# Fitting a nanobody to a putative transcriptional regulator

A protein surface that mixes charged and nonpolar groups poses a double problem. Covering the nonpolar groups is generally favorable, but their charged neighbors give up water reluctantly and need polar partners in return. Our target, a putative transcriptional regulator from Gammaproteobacteria, presents such a site, spread over strands, loops and helices. The binder is a nanobody of 126 residues. All structures here are computed, so every effect on binding is a prediction rather than a measurement.

Target sequence: MKPDTENTTSTSVKAIEHRSPCPIARSLDLMGDRWTLLIMRDALFLKGRTFADFCASRERIPTNLLSDRLRKLVGLGLLDKVPYQERPPRFEYIPTERGKALKPMLRAMKVFGEQHLDGHTKT

Starting binder: QVQLQESGGGLVQAGGSLRLSCAASGGTFSDYIMAWFRQAPGKAREFAAGINEDGSKTDYEDSVKGRFTISRDNAKNTMYLQMNSLKPEDTAVYYCAAIYSTRRYRFSFSKLYRYWGKGTQVTVSS

Predicted complex (target, then binder):
Amino acid sequence: MKPDTENTTSTSVKAIEHRSPCPIARSLDLMGDRWTLLIMRDALFLKGRTFADFCASRERIPTNLLSDRLRKLVGLGLLDKVPYQERPPRFEYIPTERGKALKPMLRAMKVFGEQHLDGHTKT
Amino acid sequence: QVQLQESGGGLVQAGGSLRLSCAASGGTFSDYIMAWFRQAPGKAREFAAGINEDGSKTDYEDSVKGRFTISRDNAKNTMYLQMNSLKPEDTAVYYCAAIYSTRRYRFSFSKLYRYWGKGTQVTVSS
């Protein structure tokens, strides 16, 4: 008997992720805006830790967007919001082990920018 | 993702010694500031000792200074607490704690630490 009667054929409902199962697409869903990766750049390479540190970035992220992005990054487990004093309460945003996994990606983006987007003066 | 496991607790006579160990997994151990806290029955948890990432800075609660020595071996992903001249007042559950490297901290600030072990009992009998 030929397997034409196979009940396990892929004509059944395909497993559909919400938008896409592609790992690049899933990464963009989390960090594909103009600000999220710049915050992680500052935290991972420039020792940015406080809200004021991130506000001082060259790109000057608007403060309402910064608040929202930091909350998202903490919720995704890429940063931890940690108190370092109580009166008044003050916090730092510290990279997690998961957040540190973004370092190679940010380095690759930097290399691409330097090699293919260099239409202006470097420092 | 960092997991901490204490060991080396037990029953000891006053004046005796114990060495506690805290084994870490799930991260790069040398990136972490570490500490020991302790909690006696019916009391608040208190700081005992802290150590920075490479062991170059340490701090101790006054009641244990001179008797306890904190150390770490980053090659073995392990922090230690050598406890000498133990007193009945040292009876407590001892917890290890860790936080990823930062510049703004005090070792004794318990809310600083993101990761905690489950504790090991130390009992000092008179």

Numbering runs sequentially along each chain and follows no antibody scheme. Each trial edits the best design so far, called the reference, and is compared with it. The first reference is the starting binder, which cannot be placed reliably on the target.

## The binder's CDR1 and CDR3 loops

In trial 1, the binder carrying Y100Q+K111H is predicted to be impaired in binding relative to the reference. These CDR3 edits remove an aromatic ring and a dependable positive charge. Neither design has a trustworthy pose, so contacts cannot explain the result, and the edits are dropped.

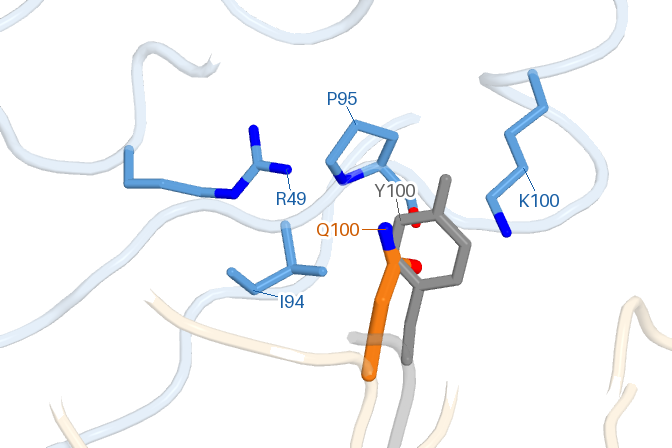
Y100Q is shown with the old side chain in gray, the new one in orange, and target Arg49, Ile94, Pro95 and Lys100 in blue. Throughout, dashed lines are the polar contacts of just the one model drawn; some don't hold up in repeat predictions, and the text doesn't count them.

With G26I+R103I in trial 2, the binder's predicted hold on the target loosens. Isoleucine replaces a flexible glycine in CDR1 and a charged arginine in CDR3. The added hydrophobic surface brings no definite pose, and the reference stands.

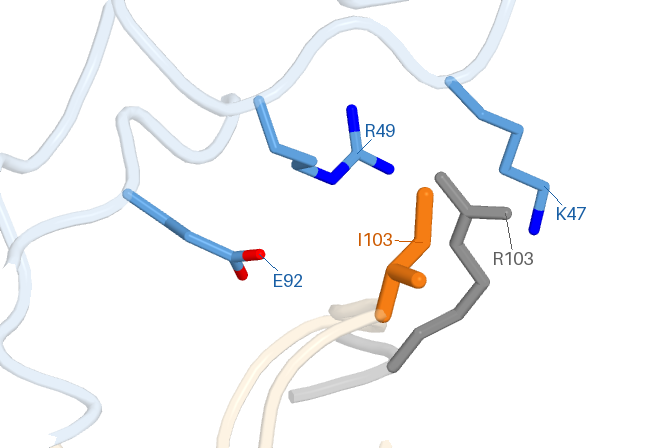
R103I is shown with target Lys47, Arg49 and Glu92.

Trial 3 makes the edits T28P+L112E, and the computed outcome for binding is a decline. Proline restricts the CDR1 backbone, while glutamate adds negative charge to CDR3. The placement remains uncertain, and neither edit is kept.

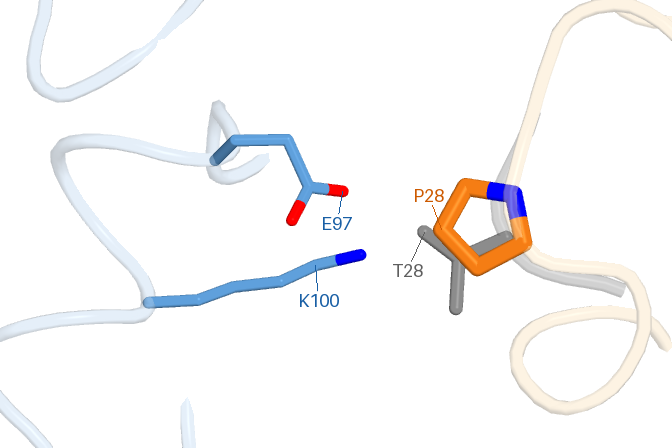
T28P is shown with target Glu97 and Lys100, the old binder laid onto the new pose.

In trial 4, given Y100A+F109V, predicted binding drops. Two aromatic side chains in CDR3 become small aliphatic ones. Lost packing surface is a possible cause, though there is no reliable pose to check this against. The pair is discarded.

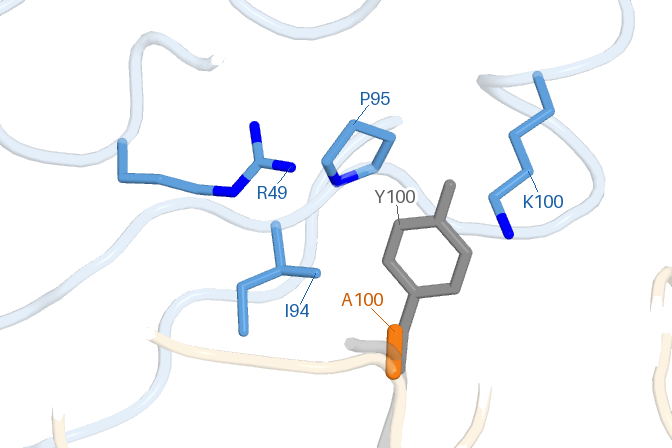
Y100A is shown with target Arg49, Ile94, Pro95 and Lys100.

If Y100K+R114N goes ahead, as in trial 5, the reference is expected to remain the better binder. The pair removes a ring and effectively moves a positive charge along CDR3. It leaves the pose unresolved and is set aside.

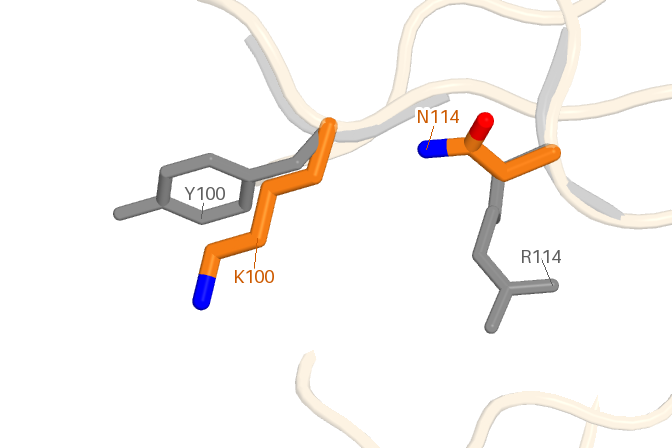
Y100K+R114N is shown with the old binder laid onto the new pose and no target residue near enough to draw.

According to the structural model, Y32H+F109W in trial 6 decreases binding. Both binder positions stay aromatic, with a smaller ring in CDR1 and a larger one in CDR3. No dependable contacts show which change matters, and both are dropped.

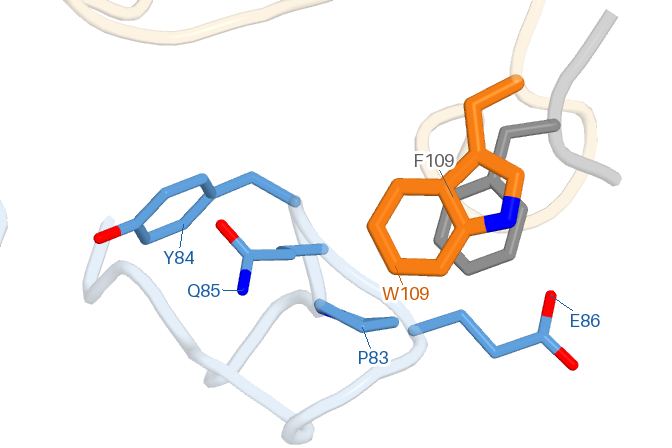
F109W is shown with target Pro83, Tyr84, Gln85 and Glu86.

Carrying I99V+F109I in trial 7, the binder is predicted to bind less well than the reference. Both CDR3 side chains shrink but stay hydrophobic, so size or shape may matter as well as hydrophobicity. The pose is still in doubt, and the reference is retained.

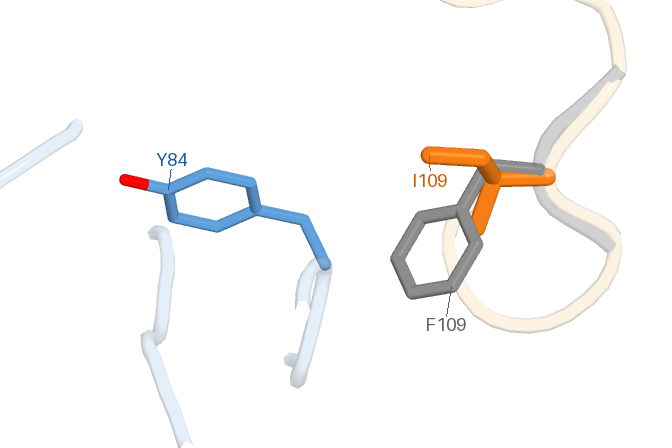
F109I is shown with target Tyr84, the old binder laid onto the new pose.

With Y115R in trial 8, the modelled hold on the target weakens. This single edit shows that tyrosine is preferred over arginine at the end of CDR3 in this background, although the unsettled pose cannot tell us why. The starting binder remains the reference.

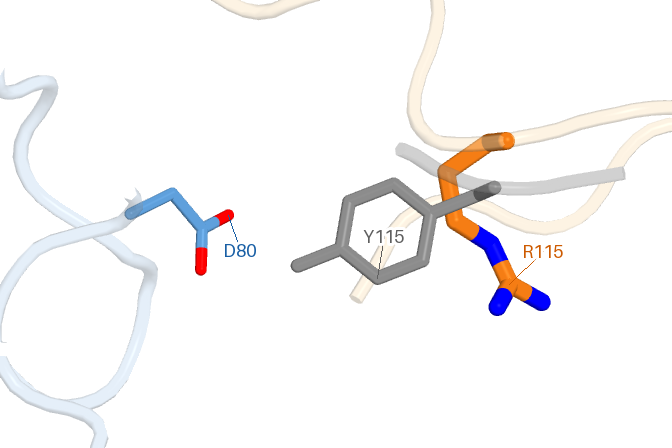
Y115R is shown with target Asp80.

Trial 9 makes the edit L112R, and the predicted outcome for binding is an improvement. The complex now has a credible pose, in which binder Arg112 forms a salt bridge with Glu92 on a target strand. Leucine cannot pair with a carboxylate, so charge complementarity is a reasonable explanation. It also fits the decline with glutamate here in trial 3, although that edit had a companion. L112R is carried forward.

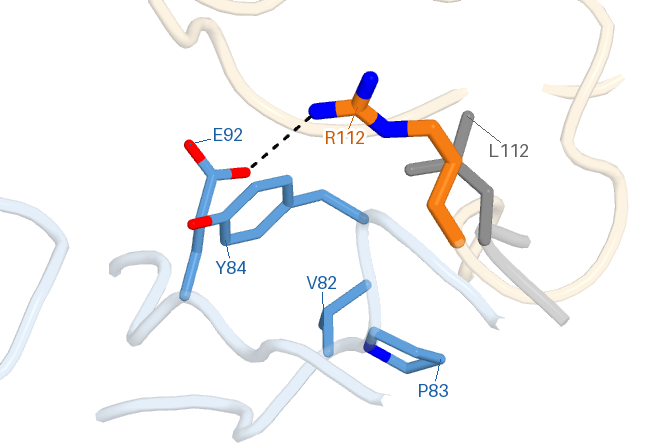
L112R is shown with target Val82, Pro83, Tyr84 and Glu92.

## The target surface around Arg49 and Tyr84

In trial 10, given S101Q+Y105G, predicted binding rises sharply. Binder Ser101 uses its backbone to hydrogen-bond with Arg49 in a target loop. Gln101 keeps that bond and adds one from its side chain, plausibly because the longer amide can reach the arginine. Binder Tyr105 has no consistent target contact, and its replacement, glycine, only grazes target Tyr84.

The surrounding contacts shift too. Binder Tyr32 gains a hydrogen bond to target Lys100, while binder Asp31 loses its salt bridge to that lysine. Binder Thr102 trades a hydrogen bond to target Glu92 for packing against target Ile94, and binder Arg103 settles against target Arg49. Even the salt bridge from binder Arg112 to target Glu92 disappears. Glycine may let the loop resettle, but neither edit can take sole credit. Both enter the reference.

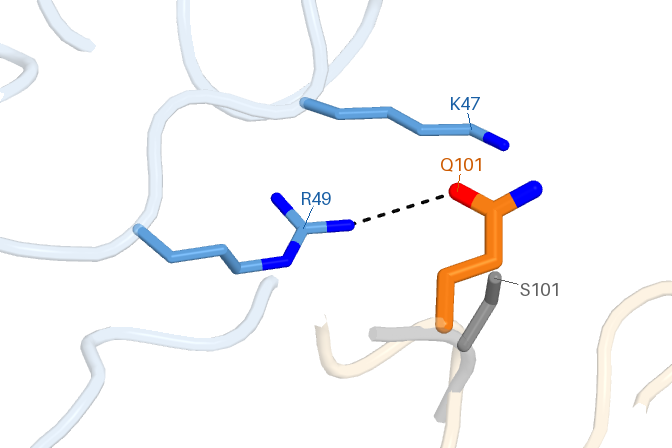
S101Q is shown with target Lys47 and Arg49.

If T102I+F109S goes ahead, as in trial 11, the reference is predicted to be the better binder by far. In the reference, binder Thr102 rests on target Ile94, and binder Phe109 lies across target Pro83, Tyr84, Gln85 and Glu86. After the edits, the binder can no longer be placed reliably. Serine probably cannot replace the ring's broad surface, and isoleucine may crowd position 102. Both edits are rejected.

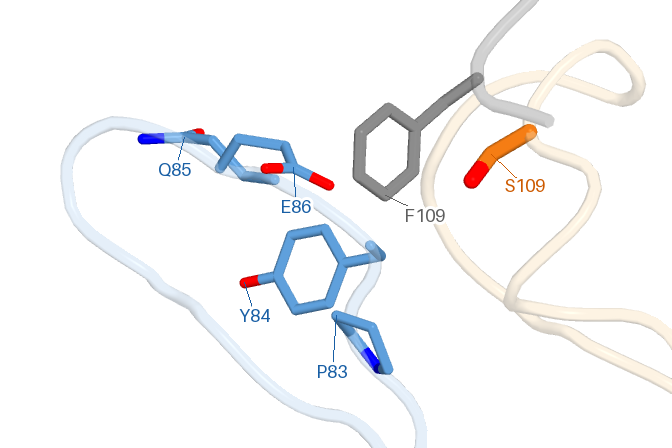
F109S is shown with target Pro83, Tyr84, Gln85 and Glu86.

According to the structural model, R103W+R114H in trial 12 greatly decreases binding. Binder Arg103 lies against target Lys47 and Arg49, hydrogen-bonds to the Lys47 backbone, and bonds through its own backbone to target Glu92. Tryptophan preserves only the packing. Binder Arg114 contacts target Asp80 and Val82, with a salt bridge to Asp80 and a hydrogen bond to the target's Lys81 backbone. Histidine offers just a hydrogen bond to Asp80.

Binder Arg104 also loses its backbone bond to target Glu92, while gaining contact with target Thr50 and a salt bridge to target Asp53. Binder Thr102 switches from target Ile94 back to Glu92. Disturbed backbone bonding may account for the decline, and the pair is dropped.

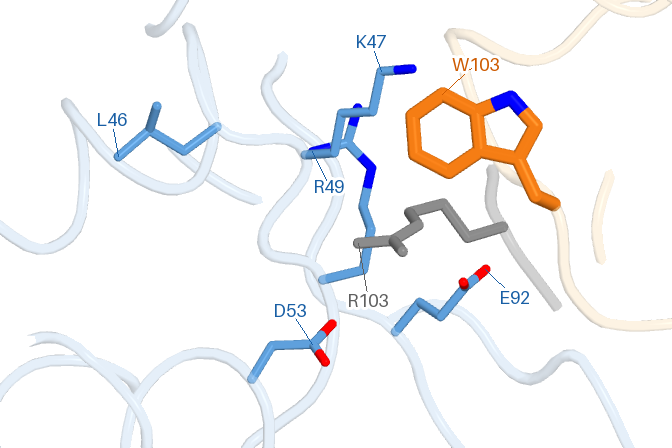
R103W is shown with target Leu46, Lys47, Arg49, Asp53 and Glu92.

## The target's strands and their borders

Carrying Y100S+F109M in trial 13, the binder is impaired in predicted binding relative to the reference. Binder Tyr100 covers target Ile94, Pro95 and Lys100, whereas serine only brushes Ile94 and Lys100. Binder Met109 reaches the same target residues as phenylalanine. Binder Ile99 and Gln101 gain packing on target Ile94, and Gln101 also on Pro95, but binder Tyr32 loses its bond to Lys100. The contacts suggest that the missing tyrosine ring is costly, without clearing methionine. Neither edit is kept.

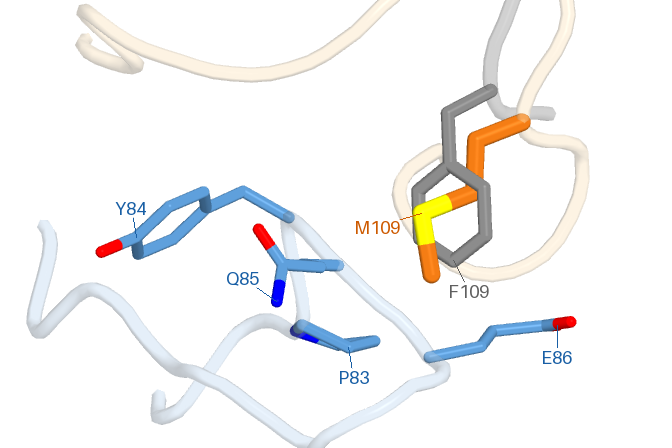
F109M is shown with target Pro83, Tyr84, Gln85 and Glu86.

With R104G+R114M in trial 14, the computed hold on the target loosens markedly. Glycine at binder position 104 keeps the backbone bond to target Glu92 but loses arginine's packing against target Tyr84 and Glu92. Binder Met114 lies against target Asp80, Val82 and Ile94, without the former salt bridge or hydrogen bond. Either loss could matter, as could extra loop flexibility from glycine. The reference stands.

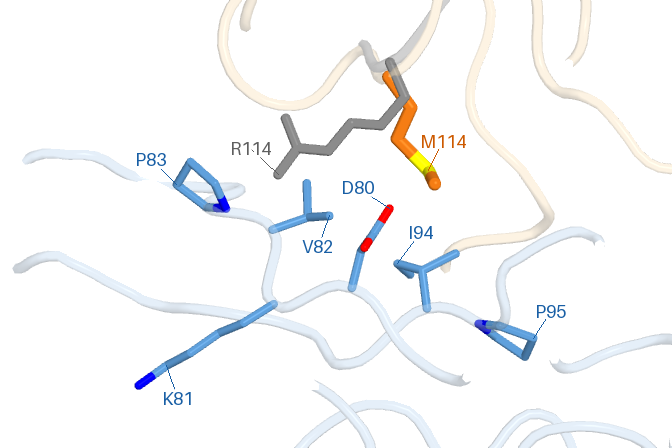
R114M is shown with target Asp80, Lys81, Val82, Pro83, Ile94 and Pro95.

Trial 15 makes the edit R106L, and the predicted outcome for binding is essentially no change. Arginine and leucine alike only skim target Tyr84, suggesting that this binder position is peripheral. Binder Arg104 gains contact with target Thr50 and salt bridges to target Asp53 and Glu92, so additional salt bridges need not mean tighter predicted binding. The edit is not adopted.

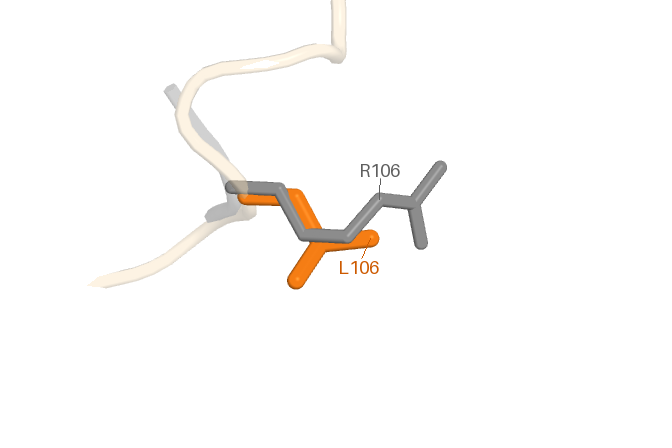
R106L is shown with no target residue near enough to draw.

In trial 16, given Q101A+R103E, modelled binding drops steeply. Binder Ala101 retains the backbone bond to target Arg49 but loses the side-chain bond. Binder Glu103 gives up arginine's packing and hydrogen bonds and scarcely meets target Lys47. Elsewhere, binder Arg104 loses its backbone bond to target Glu92, and binder Thr102 moves from target Ile94 to Glu92. Binder Ile99 picks up Ile94, and binder Asp31 replaces Tyr32 as partner to target Lys100.

An acid might seem suited to the target's basic loop, but reach and hydrogen-bond geometry may matter more here than net charge. Both edits are discarded.

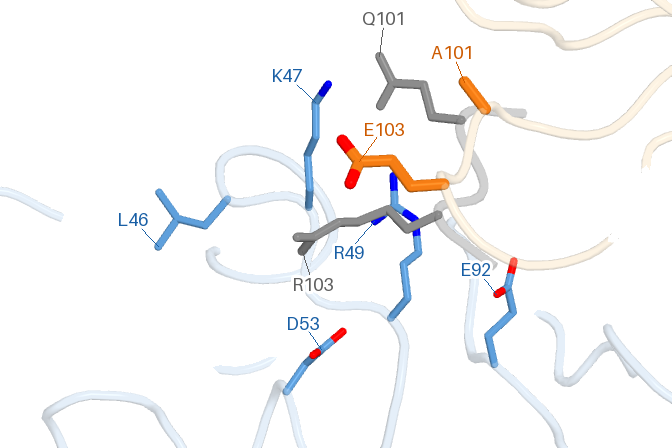
Q101A+R103E is shown with target Leu46, Lys47, Arg49, Asp53 and Glu92.

If T102S+R114V goes ahead, as in trial 17, the reference is predicted to be outperformed as a binder. Binder Ser102 hydrogen-bonds to target Glu92 instead of resting on target Ile94, which binder Ile99 now covers. Binder Val114 makes only glancing contact with target Asp80 and Val82, giving up arginine's salt bridge and hydrogen bond.

Those arginine interactions are therefore dispensable alongside Ser102, which hints that the edits at positions 103 and 104 matter in trials 12 and 14. The contacts do not fully explain the gain, since similar contacts at binder positions 99 and 102 appear in trial 16. Both edits are kept, and their contributions cannot be separated.

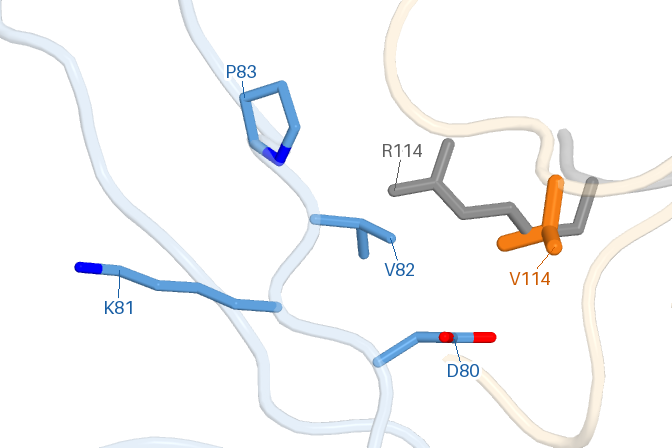
R114V is shown with target Asp80, Lys81, Val82 and Pro83.

## The whole interface

The best design overall carries S101Q+T102S+Y105G+L112R+R114V. It is predicted to bind far better than the starting binder, and its interface is modelled with confidence.

Final binder: QVQLQESGGGLVQAGGSLRLSCAASGGTFSDYIMAWFRQAPGKAREFAAGINEDGSKTDYEDSVKGRFTISRDNAKNTMYLQMNSLKPEDTAVYYCAAIYQSRRGRFSFSKRYVYWGKGTQVTVSS

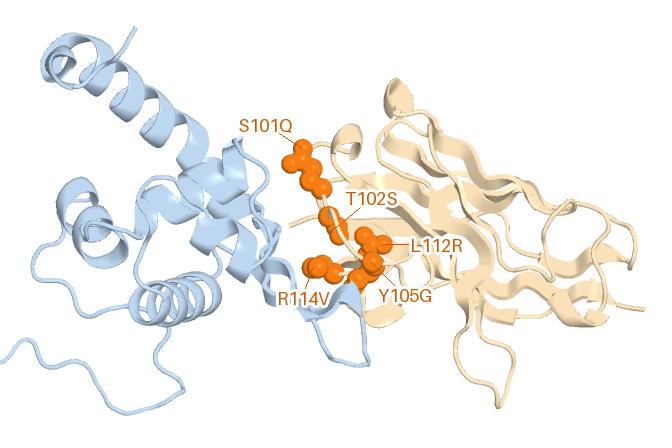
The final complex is shown with the target in pale blue, the binder in pale orange, and side chains that differ from the start as orange spheres.

The predictions favor an interface carried mainly by CDR3, with aromatic side chains on two patches. Binder Tyr100 covers target Ile94, Pro95 and Lys100, assisted at Ile94 by binder Ile99, while binder Phe109 spans target Pro83 through Glu86. Every replacement of either ring accompanies weaker predicted binding, though always with a second edit present.

Between these rings, the predictions favor hydrogen bonding: a long amide at binder position 101 for target Arg49, and a small hydroxyl side chain at 102 for target Glu92. Arginines at binder positions 103 and 104 supply long side chains that lie against the target's basic loop and Tyr84, respectively, while their backbones bond to Glu92. At the edges, binder Tyr32 hydrogen-bonds to target Glu97 and Lys100, and binder Lys111 pairs with target Glu86. Arginine is favored over leucine at binder position 112 in the starting background, although its salt bridge does not persist.

Binder positions 105, 106 and 114 can accept glycine, leucine and valine, respectively, in the settings tried. The predictions argue against shrinking the aromatic side chains at 100 and 109, replacing the arginines at 103 and 104, or choosing a residue only because its charge is opposite to that of the nearby target surface.